Antibody Fv substitutions against ribosomal protein L7Ae/L30e/S12e/Gadd45

The target is ribosomal protein L7Ae/L30e/S12e/Gadd45 from Thermohalobacteraceae, or possibly one domain of it: MKRIYSMLGLGRKAGFIETGGTACELSIKKKKCNLLIIAINASQNTKDKFMSLCKRYKIKYILFGDKELLGKSTGKESISIIAITDKQFTESLIKKLST

The starting Fv, with each chain numbered sequentially: VH: DVQLQESGPSLVKPSQTLSLTCSVTGDSVDDNYWSWIRKFPGNRLEYMGYVSFNGSTYYNPSLKSRISITRDTSKNQYYLDLNSVTTEDTATYYCANGELVYWGQGTLVTVSA VL: DIVLTQSPATLSVTPGNSVSLSCRASQSIHASLHWYQQKSHESPRLLIKFADERESGIPSRFSGSGSGTDFTLSINSVETEDFGMYFCQQLYNLPLTFGGGTKLEIK

Co-folded model of the target and the binder:
Amino acid sequence: MKRIYSMLGLGRKAGFIETGGTACELSIKKKKCNLLIIAINASQNTKDKFMSLCKRYKIKYILFGDKELLGKSTGKESISIIAITDKQFTESLIKKLST
Amino acid sequence: DVQLQESGPSLVKPSQTLSLTCSVTGDSVDDNYWSWIRKFPGNRLEYMGYVSFNGSTYYNPSLKSRISITRDTSKNQYYLDLNSVTTEDTATYYCANGELVYWGQGTLVTVSA
Amino acid sequence: DIVLTQSPATLSVTPGNSVSLSCRASQSIHASLHWYQQKSHESPRLLIKFADERESGIPSRFSGSGSGTDFTLSINSVETEDFGMYFCQQLYNLPLTFGGGTKLEIK
Repeated sequence: MKRIYSMLGLGRKAGFIETGGTACELSIKKKKCNLLIIAINASQNTKDKFMSLCKRYKIKYILFGDKELLGKSTGKESISIIAITDKQFTESLIKKLST
Repeated sequence: DVQLQESGPSLVKPSQTLSLTCSVTGDSVDDNYWSWIRKFPGNRLEYMGYVSFNGSTYYNPSLKSRISITRDTSKNQYYLDLNSVTTEDTATYYCANGELVYWGQGTLVTVSA
Repeated sequence: DIVLTQSPATLSVTPGNSVSLSCRASQSIHASLHWYQQKSHESPRLLIKFADERESGIPSRFSGSGSGTDFTLSINSVETEDFGMYFCQQLYNLPLTFGGGTKLEIK
């Protein structure tokens, strides 16, 4: 668990993630998003919008972390959604989530 | 490996405060968010709430502000306080990580006169 | 709160046969559903994440399916170690909620 949040920080520094509604939506529509992370306490409107987008464009999503913890991990106060845009980084995250 | 262990009294009198401790090993309380769940007689599970790394909380509205979840990073523990208990609060109490993947063994708390 | 209705409440099965357990949500929760097993005197054990993703270490005879409001846990060729309670849990909205459970017992 601790390693996932540390990995998100590294991914931020490496340019492997997008945050914010417009950037995440665009990355999904352009098939650049490999995994979407949604905070457990994100608003219902955010969850509905992004879960529907991910289903439509066949993008994997998970509910993981809260907004404050995801924010801390990526150098911000609060983040509801994170799009992972690097394929190898996504594979590493998914592997760690399974252990 | 993350391990969680509940501790506290097994018997509490009505109107008192139920206080439980969760001891965490293999992770830091300061690096995650942490949950309490209870299971009533008859197998009904209820999510009670969580406390996050910075002390921010979420509480189930069903507990009507009777609940407090706090943490002590120096002891690597987090806590449940449930005020003004009744016999309806008799349950097995579990601590778990925020995603409910790692659970403690559970501790039965009976509320009885 | 999102209500999860599990059926049947009790399912009697002879080892070696296959079964399906149902969970229905009171509103769409997309794929935001977990399945747990709980044996007597144990804590819940996560089996399936996000409707259909088997947790590491869970036997392949367990599988999940569904999206929206209707979800199924399937156990192919039930083994004696599989008897116990099964719960679904939604993580779409807070508070997180659980189904009432299905008891899987030997016939």

All structures and outcomes here are computed rather than measured, and real binding may differ.

The first mutant pairs heavy-chain N32D with light-chain S32V. The asparagine grazes target M1, Y5 and L69, and the serine grazes target M51, Y61 and L63. The pair is flagged as tighter than the start in prediction, and becomes the working design. The aspartate hydrogen-bonds to target Y5 and the valine packs against target M51 and L63, although light-chain L91, Y92 and L96 lose some packing. Valine plausibly suits that hydrophobic patch better than serine, but either substitution could supply the gain.

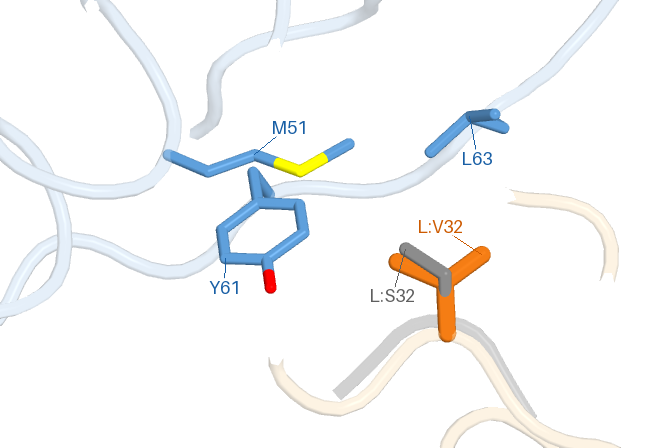
Light-chain S32V beside target M51, Y61 and L63, with the old side chain gray, the new one orange and target residues blue. Here and below, any dashes link polar atoms that lie close in one sampled model; the text goes by what most predictions agree on, which may be fewer bonds.

Heavy-chain D30G and N54D change residues that lightly touch target K72 and E68, respectively. The binder bearing them is predicted to stick far worse than the working design. Glycine makes no lasting contact, while the new aspartate stays beside E68. Removing an acid near a lysine and adding one near a glutamate may both be electrostatically unfavorable.

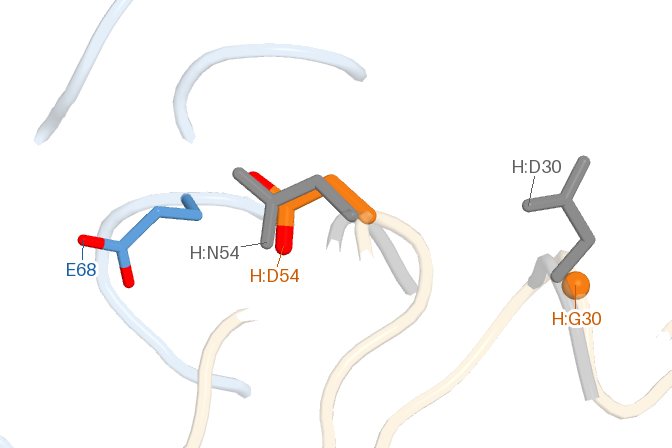
Heavy-chain D30G and N54D, shown with target E68.

The next mutant combines heavy-chain D30L and S56T with light-chain F50I and Y92G. Of the replaced residues, F50 rests on target I62 and L63, while Y92 covers target Q44, D48 and M51 and hydrogen-bonds to K47 and D48. Built from the working design, it is the weaker predicted binder. Isoleucine only skims the target, glycine offers just a backbone hydrogen bond to target Q44, and the heavy chain loses polar bonds to target K2 and Y5. Lost aromatic packing is a likely cost.

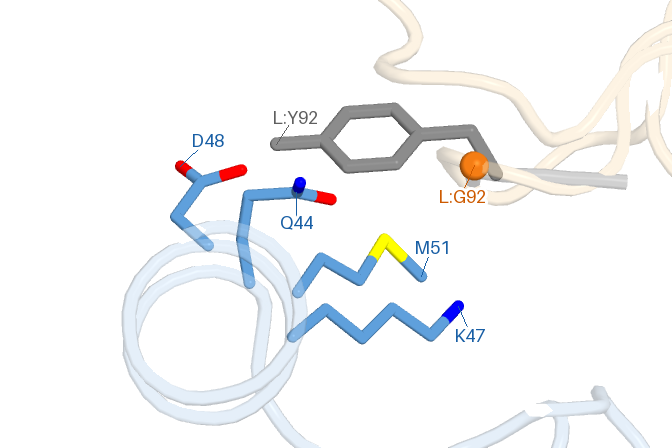
Light-chain Y92G beside target Q44, K47, D48 and M51.

Heavy-chain D30G, D32A, Y50W and S52R come together, the latter three replacing hydrogen-bond partners of target Y5, N41 and D66. On this prediction, they would make binding far weaker. The complex has no reliable placement, so new contacts cannot be read. Tryptophan and arginine may be too large to preserve the original polar geometry.

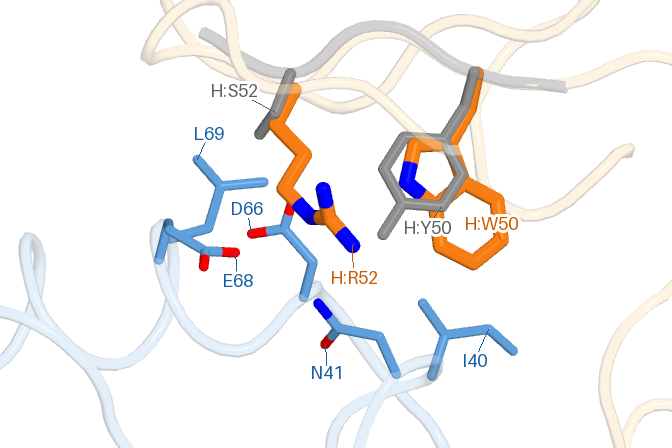
Heavy-chain S52R and Y50W laid onto the earlier design's pose, with target I40, N41, D66, E68 and L69.

Heavy-chain S52F joins light-chain H30G, E53D and L94M. On the target, the serine bonds to D66, the histidine meets D48 and M51, the glutamate forms a salt bridge with K60, and the leucine lies against N41. Set against the working design, this mutant is a far weaker binder in prediction. Its orientation is uncertain, but phenylalanine cannot replace serine's hydrogen bond, and the shorter aspartate may reach K60 poorly.

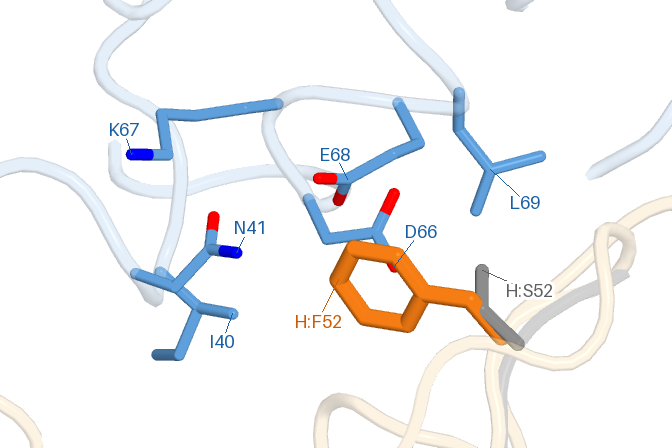
Heavy-chain S52F overlaid on the earlier design's pose, with target I40, N41, D66, K67, E68 and L69.

Heavy-chain Y33F and light-chain L91I alter two residues that pack against target I40, with the tyrosine also covering target G65 and L69. The prediction flags the pair as far looser than the working design. No dependable structure emerges, so contacts do not explain why a lost hydroxyl and a moved methyl branch cost so much.

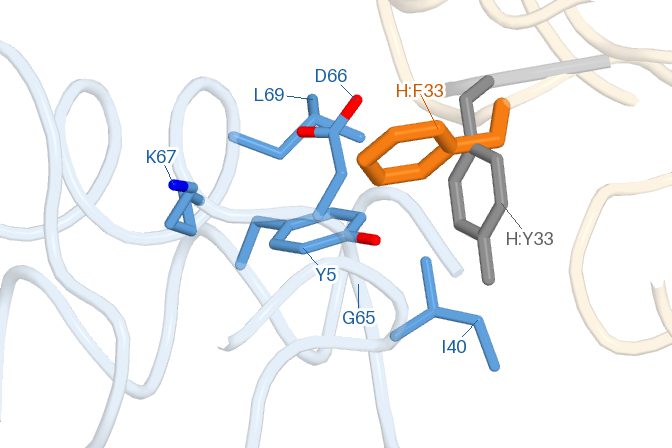
Heavy-chain Y33F on the earlier design's pose, with target Y5, I40, G65, D66, K67 and L69.

Another mutant carries heavy-chain Y50V and S52G with light-chain S56K and L91T. The heavy-chain originals bond to target N41 and D66, while the light-chain serine brushes target S98 and the leucine meets target I40. This binder is expected to hold the target far worse than the working design. Its placement is unresolved, though losing two bonding hydroxyls and putting a polar group beside I40 could each hurt.

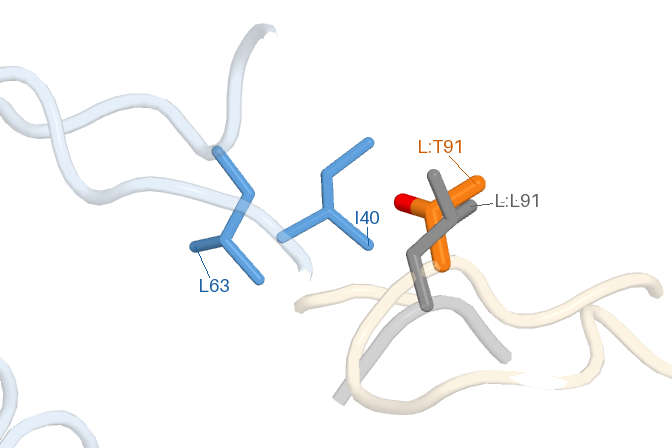
Light-chain L91T beside target I40 and L63.

Heavy-chain D31G, S52A and F53G accompany light-chain N93T. The aspartate forms a salt bridge with target K2, the phenylalanine lies across target E68, L69 and K72, and the serine and asparagine bond to target D66 and Q44. Derived from the working design, this is by far the weaker predicted binder. Threonine keeps the Q44 bond, but the three smaller heavy-chain residues make only glancing contact, and heavy-chain E99 loses its bond to target G65. A new bond from heavy-chain Y50 to target D66 apparently cannot compensate.

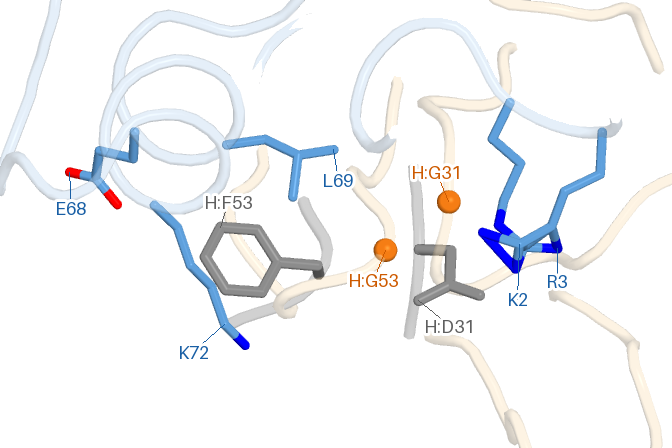
Heavy-chain D31G and F53G with target K2, R3, E68, L69 and K72.

Light-chain A31T, E53I, S56L and N93I replace, in order, a faint contact with target Y61, the K60 salt bridge, a faint contact with S98 and the Q44 hydrogen bond. As modelled, they would weaken binding. Leucine packs against target S98 and T99 and gains a backbone bond, and I93 rests on target Q44, but I53 has no stable partner and light-chain H30 loses its bond to target D48. The polar losses seem to outweigh the added packing.

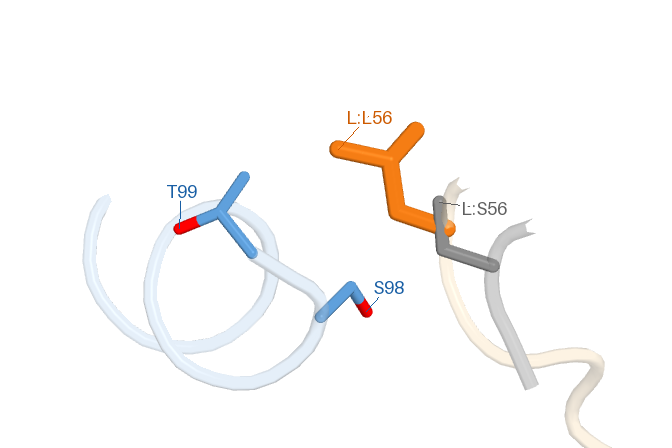
Light-chain S56L beside target S98 and T99.

Heavy-chain D30A and S56F are combined with light-chain K49Y and F50L. Only F50 packs firmly beforehand, on target I62 and L63, while framework residue K49 grazes target L97. Compared with the working design, the mutant is computed to bind far more weakly. The Fv shifts, leucine keeps only the I62 packing, and the salt bridge to target K2 disappears. Leucine may cover this target strand less well than a flat ring.

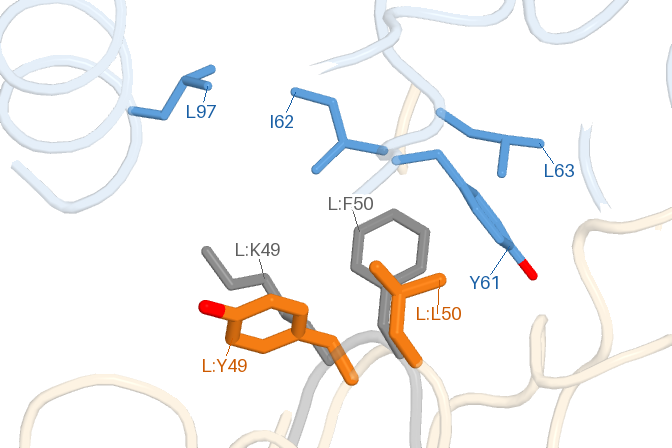
Light-chain F50L and K49Y with target Y61, I62, L63 and L97.

Heavy-chain D31N and S56Y come with light-chain Y92K and L94E. The serine has no regular partner, while the others engage target K2, the helix from Q44 to M51, and N41, respectively. The set is flagged as far looser than the working design in prediction. No trustworthy pose results, but neutralizing the partner of K2 and putting charges at two packing positions are plausible causes.

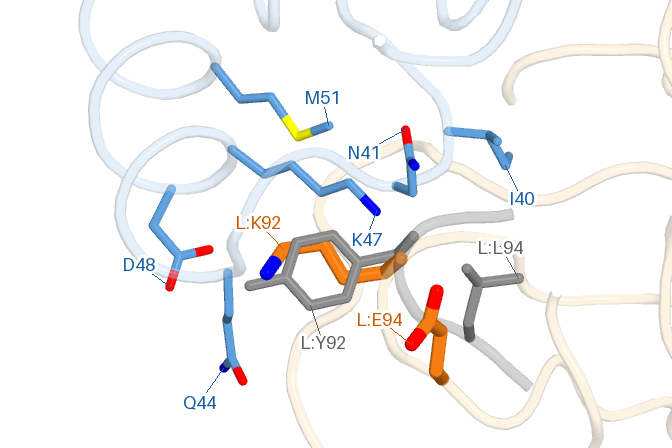
Light-chain Y92K and L94E on the earlier design's pose, with target I40, N41, Q44, K47, D48 and M51.

Heavy-chain Y33I and F53W are tried with light-chain S56T and Y92D. The two heavy-chain rings share target L69, and the light-chain tyrosine bonds to target D48. The resulting binder is predicted to stick far worse than the working design. Its contacts cannot be assigned, though an aspartate near D48 could add repulsion to the loss of aromatic surface.

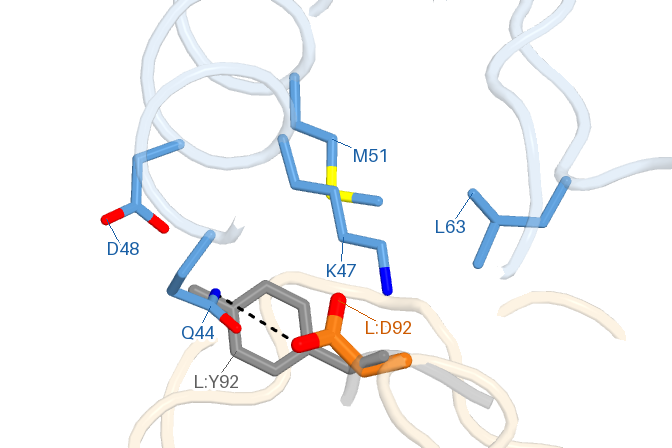
Light-chain Y92D with target Q44, K47, D48, M51 and L63.

Heavy-chain D30I, D32L and Y102M join light-chain F50G. Beforehand, D32 bonds to target Y5 and F50 covers target I62 and L63, while the other two make marginal contacts. Made from the working design, this mutant is much the weaker binder as computed. Leucine merely brushes Y5, the other new residues lack steady contact, and heavy-chain D31 releases target K2. These losses presumably outweigh new heavy-chain bonds to target D66.

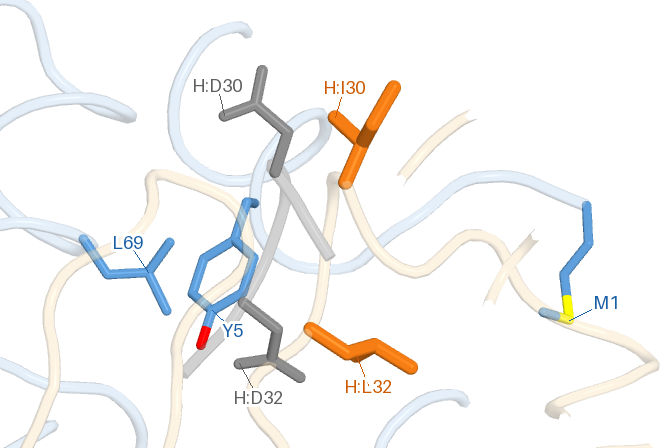
Heavy-chain D32L and D30I with target M1, Y5 and L69.

Heavy-chain Y50R and light-chain Y92N replace the tyrosines that hydrogen-bond to target N41 and D48. On this prediction, binding would become far weaker. The model settles on no clear arrangement. Both replacements can form hydrogen bonds, which suggests that ring shape or reach matters at one or both sites.

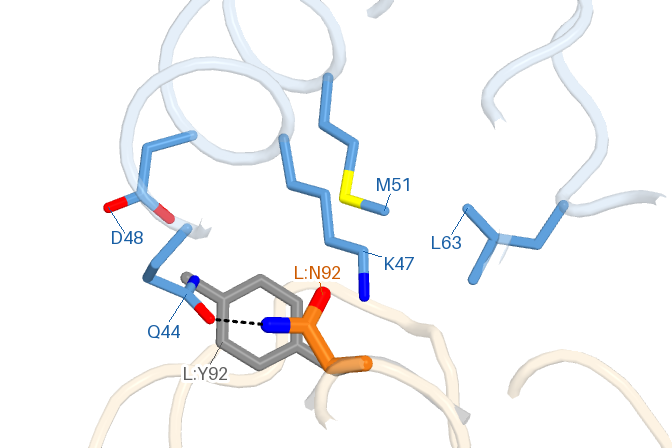
Light-chain Y92N with target Q44, K47, D48, M51 and L63.

Light-chain A31Q, E55M, L91I and N93Y follow. The alanine grazes target Y61, the glutamate has no regular partner, the leucine meets target I40, and the asparagine bonds to target Q44. Set against the working design, this mutant is a stronger predicted binder and takes its place. Glutamine still only grazes Y61, but methionine packs against target S98, isoleucine reaches target L63 as well as I40, and tyrosine lies on Q44. Light-chain S56 gains a backbone bond to S98, and heavy-chain E99 and V101 pack against target M1, while hydrogen bonds from heavy-chain D32 and light-chain H30 lapse. Broader packing probably explains the gain, with no single substitution isolated. That L91I is tolerated here casts suspicion on its earlier companion, heavy-chain Y33F.

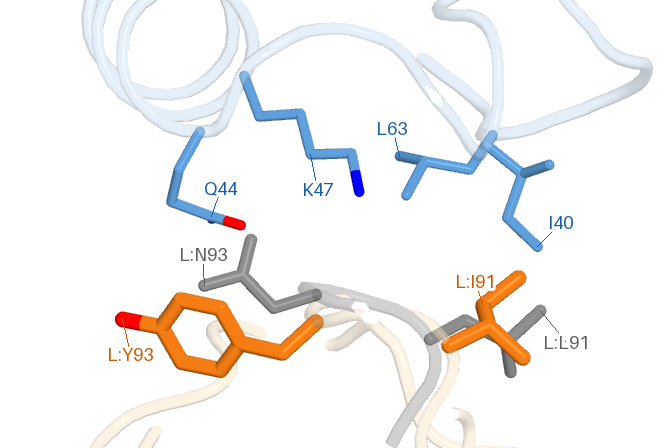
Light-chain L91I and N93Y with target I40, Q44, K47 and L63.

Heavy-chain Y33S, Y50L and F53L are combined with light-chain F50V. The heavy-chain rings contact target I40, N41 and much of the stretch from G65 to K72, and the light-chain ring covers target I62 and L63. The prediction flags this set as far looser than the new working design. No credible placement remains, perhaps because four smaller side chains leave too much of the interface unfilled.

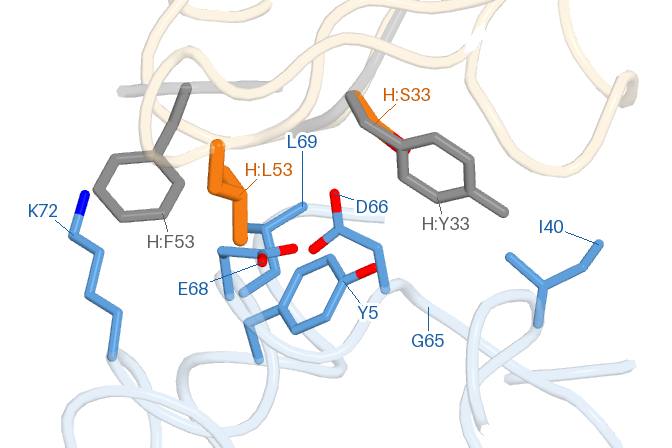
Heavy-chain F53L and Y33S on the earlier design's pose, with target Y5, I40, G65, D66, E68, L69 and K72.

Heavy-chain D30E and E99L change two acids. The backbone of D30 bonds to target K72, while E99 packs against target M1 and F64 and bonds to the G65 backbone. The binder bearing both is expected to stick far worse than the working design. The Fv moves, gaining contacts at target M1 and K2 but losing others at I40, N41 and L69. Leucine's side chain cannot bond to G65, so a positioning anchor may be lost.

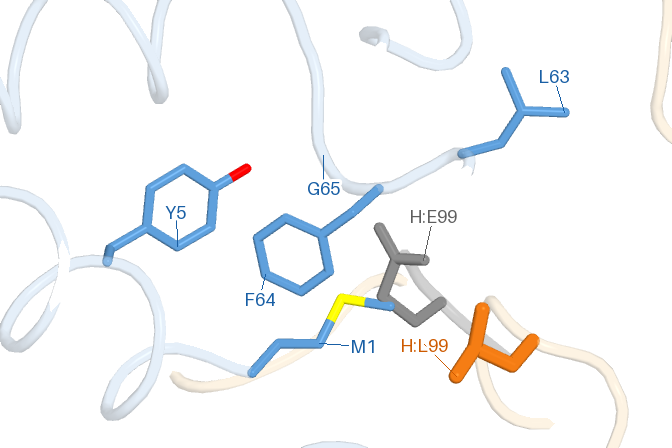
Heavy-chain E99L with target M1, Y5, L63, F64 and G65.

Heavy-chain D30T and S52G come with light-chain V32T and Y93N. The heavy-chain originals bond to target K72 and D66, the valine covers target M51 and L63, and the tyrosine rests on target Q44. Built from the working design, this mutant is the weaker predicted binder. Asparagine restores a bond to Q44, but both heavy-chain bonds go, and neither light-chain T32 nor I91 packs against L63. Threonine, like the starting serine, may be too polar for that patch.

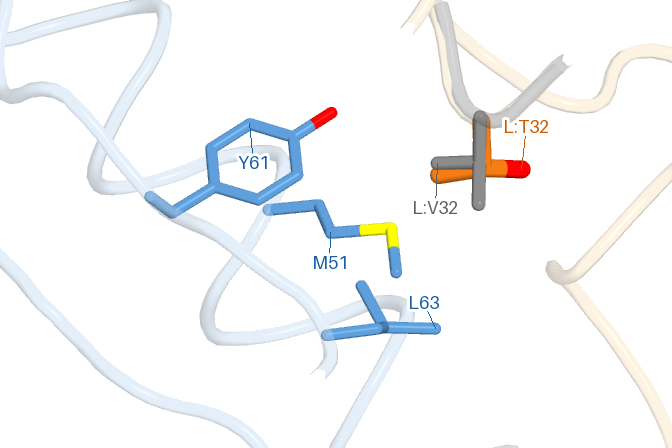
Light-chain V32T beside target M51, Y61 and L63.

The best design overall carries heavy-chain N32D and light-chain A31Q, S32V, E55M, L91I and N93Y. Its interface is modelled with confidence, and it is predicted to bind far better than the start.

Its sequence: VH: DVQLQESGPSLVKPSQTLSLTCSVTGDSVDDDYWSWIRKFPGNRLEYMGYVSFNGSTYYNPSLKSRISITRDTSKNQYYLDLNSVTTEDTATYYCANGELVYWGQGTLVTVSA VL: DIVLTQSPATLSVTPGNSVSLSCRASQSIHQVLHWYQQKSHESPRLLIKFADERMSGIPSRFSGSGSGTDFTLSINSVETEDFGMYFCQQIYYLPLTFGGGTKLEIK

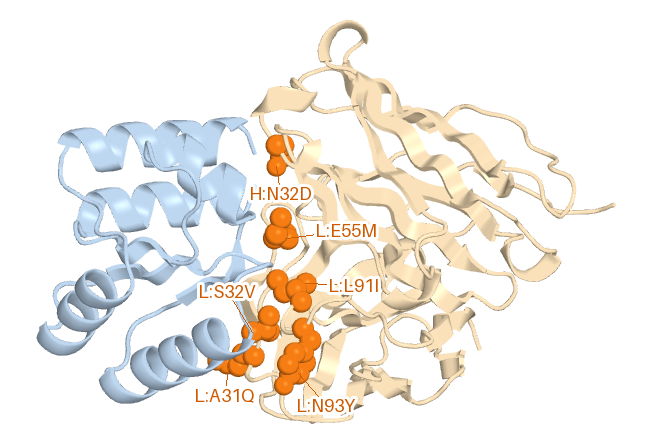
The whole final complex, with the target pale blue, the binder pale orange and side chains that differ from the start as orange spheres.

The predictions favor a light chain with broad hydrophobic and aromatic coverage. Branched nonpolar residues at positions 32 and 91 together cover target I40, M51 and L63, and phenylalanine at 50 covers target I62 and L63. Tyrosines at 92 and 93 line the target helix from Q44 to M51, methionine at 55 meets target S98, and glutamate at 53 pairs with target K60.

On the heavy chain, they favor rings supported by well-placed polar groups. Y33 and F53 flank target L69, while Y50, S52 and E99 hydrogen-bond to target N41, D66 and the G65 backbone. Aspartates at 30 to 32 sit near target K72 and the target's N-terminal residues.

The predictions disfavor mutants that shrink the interface aromatics, strip out those polar anchors, or introduce acids beside target D48 or E68. Every mutant carries several substitutions, so each preference at a single position remains an inference.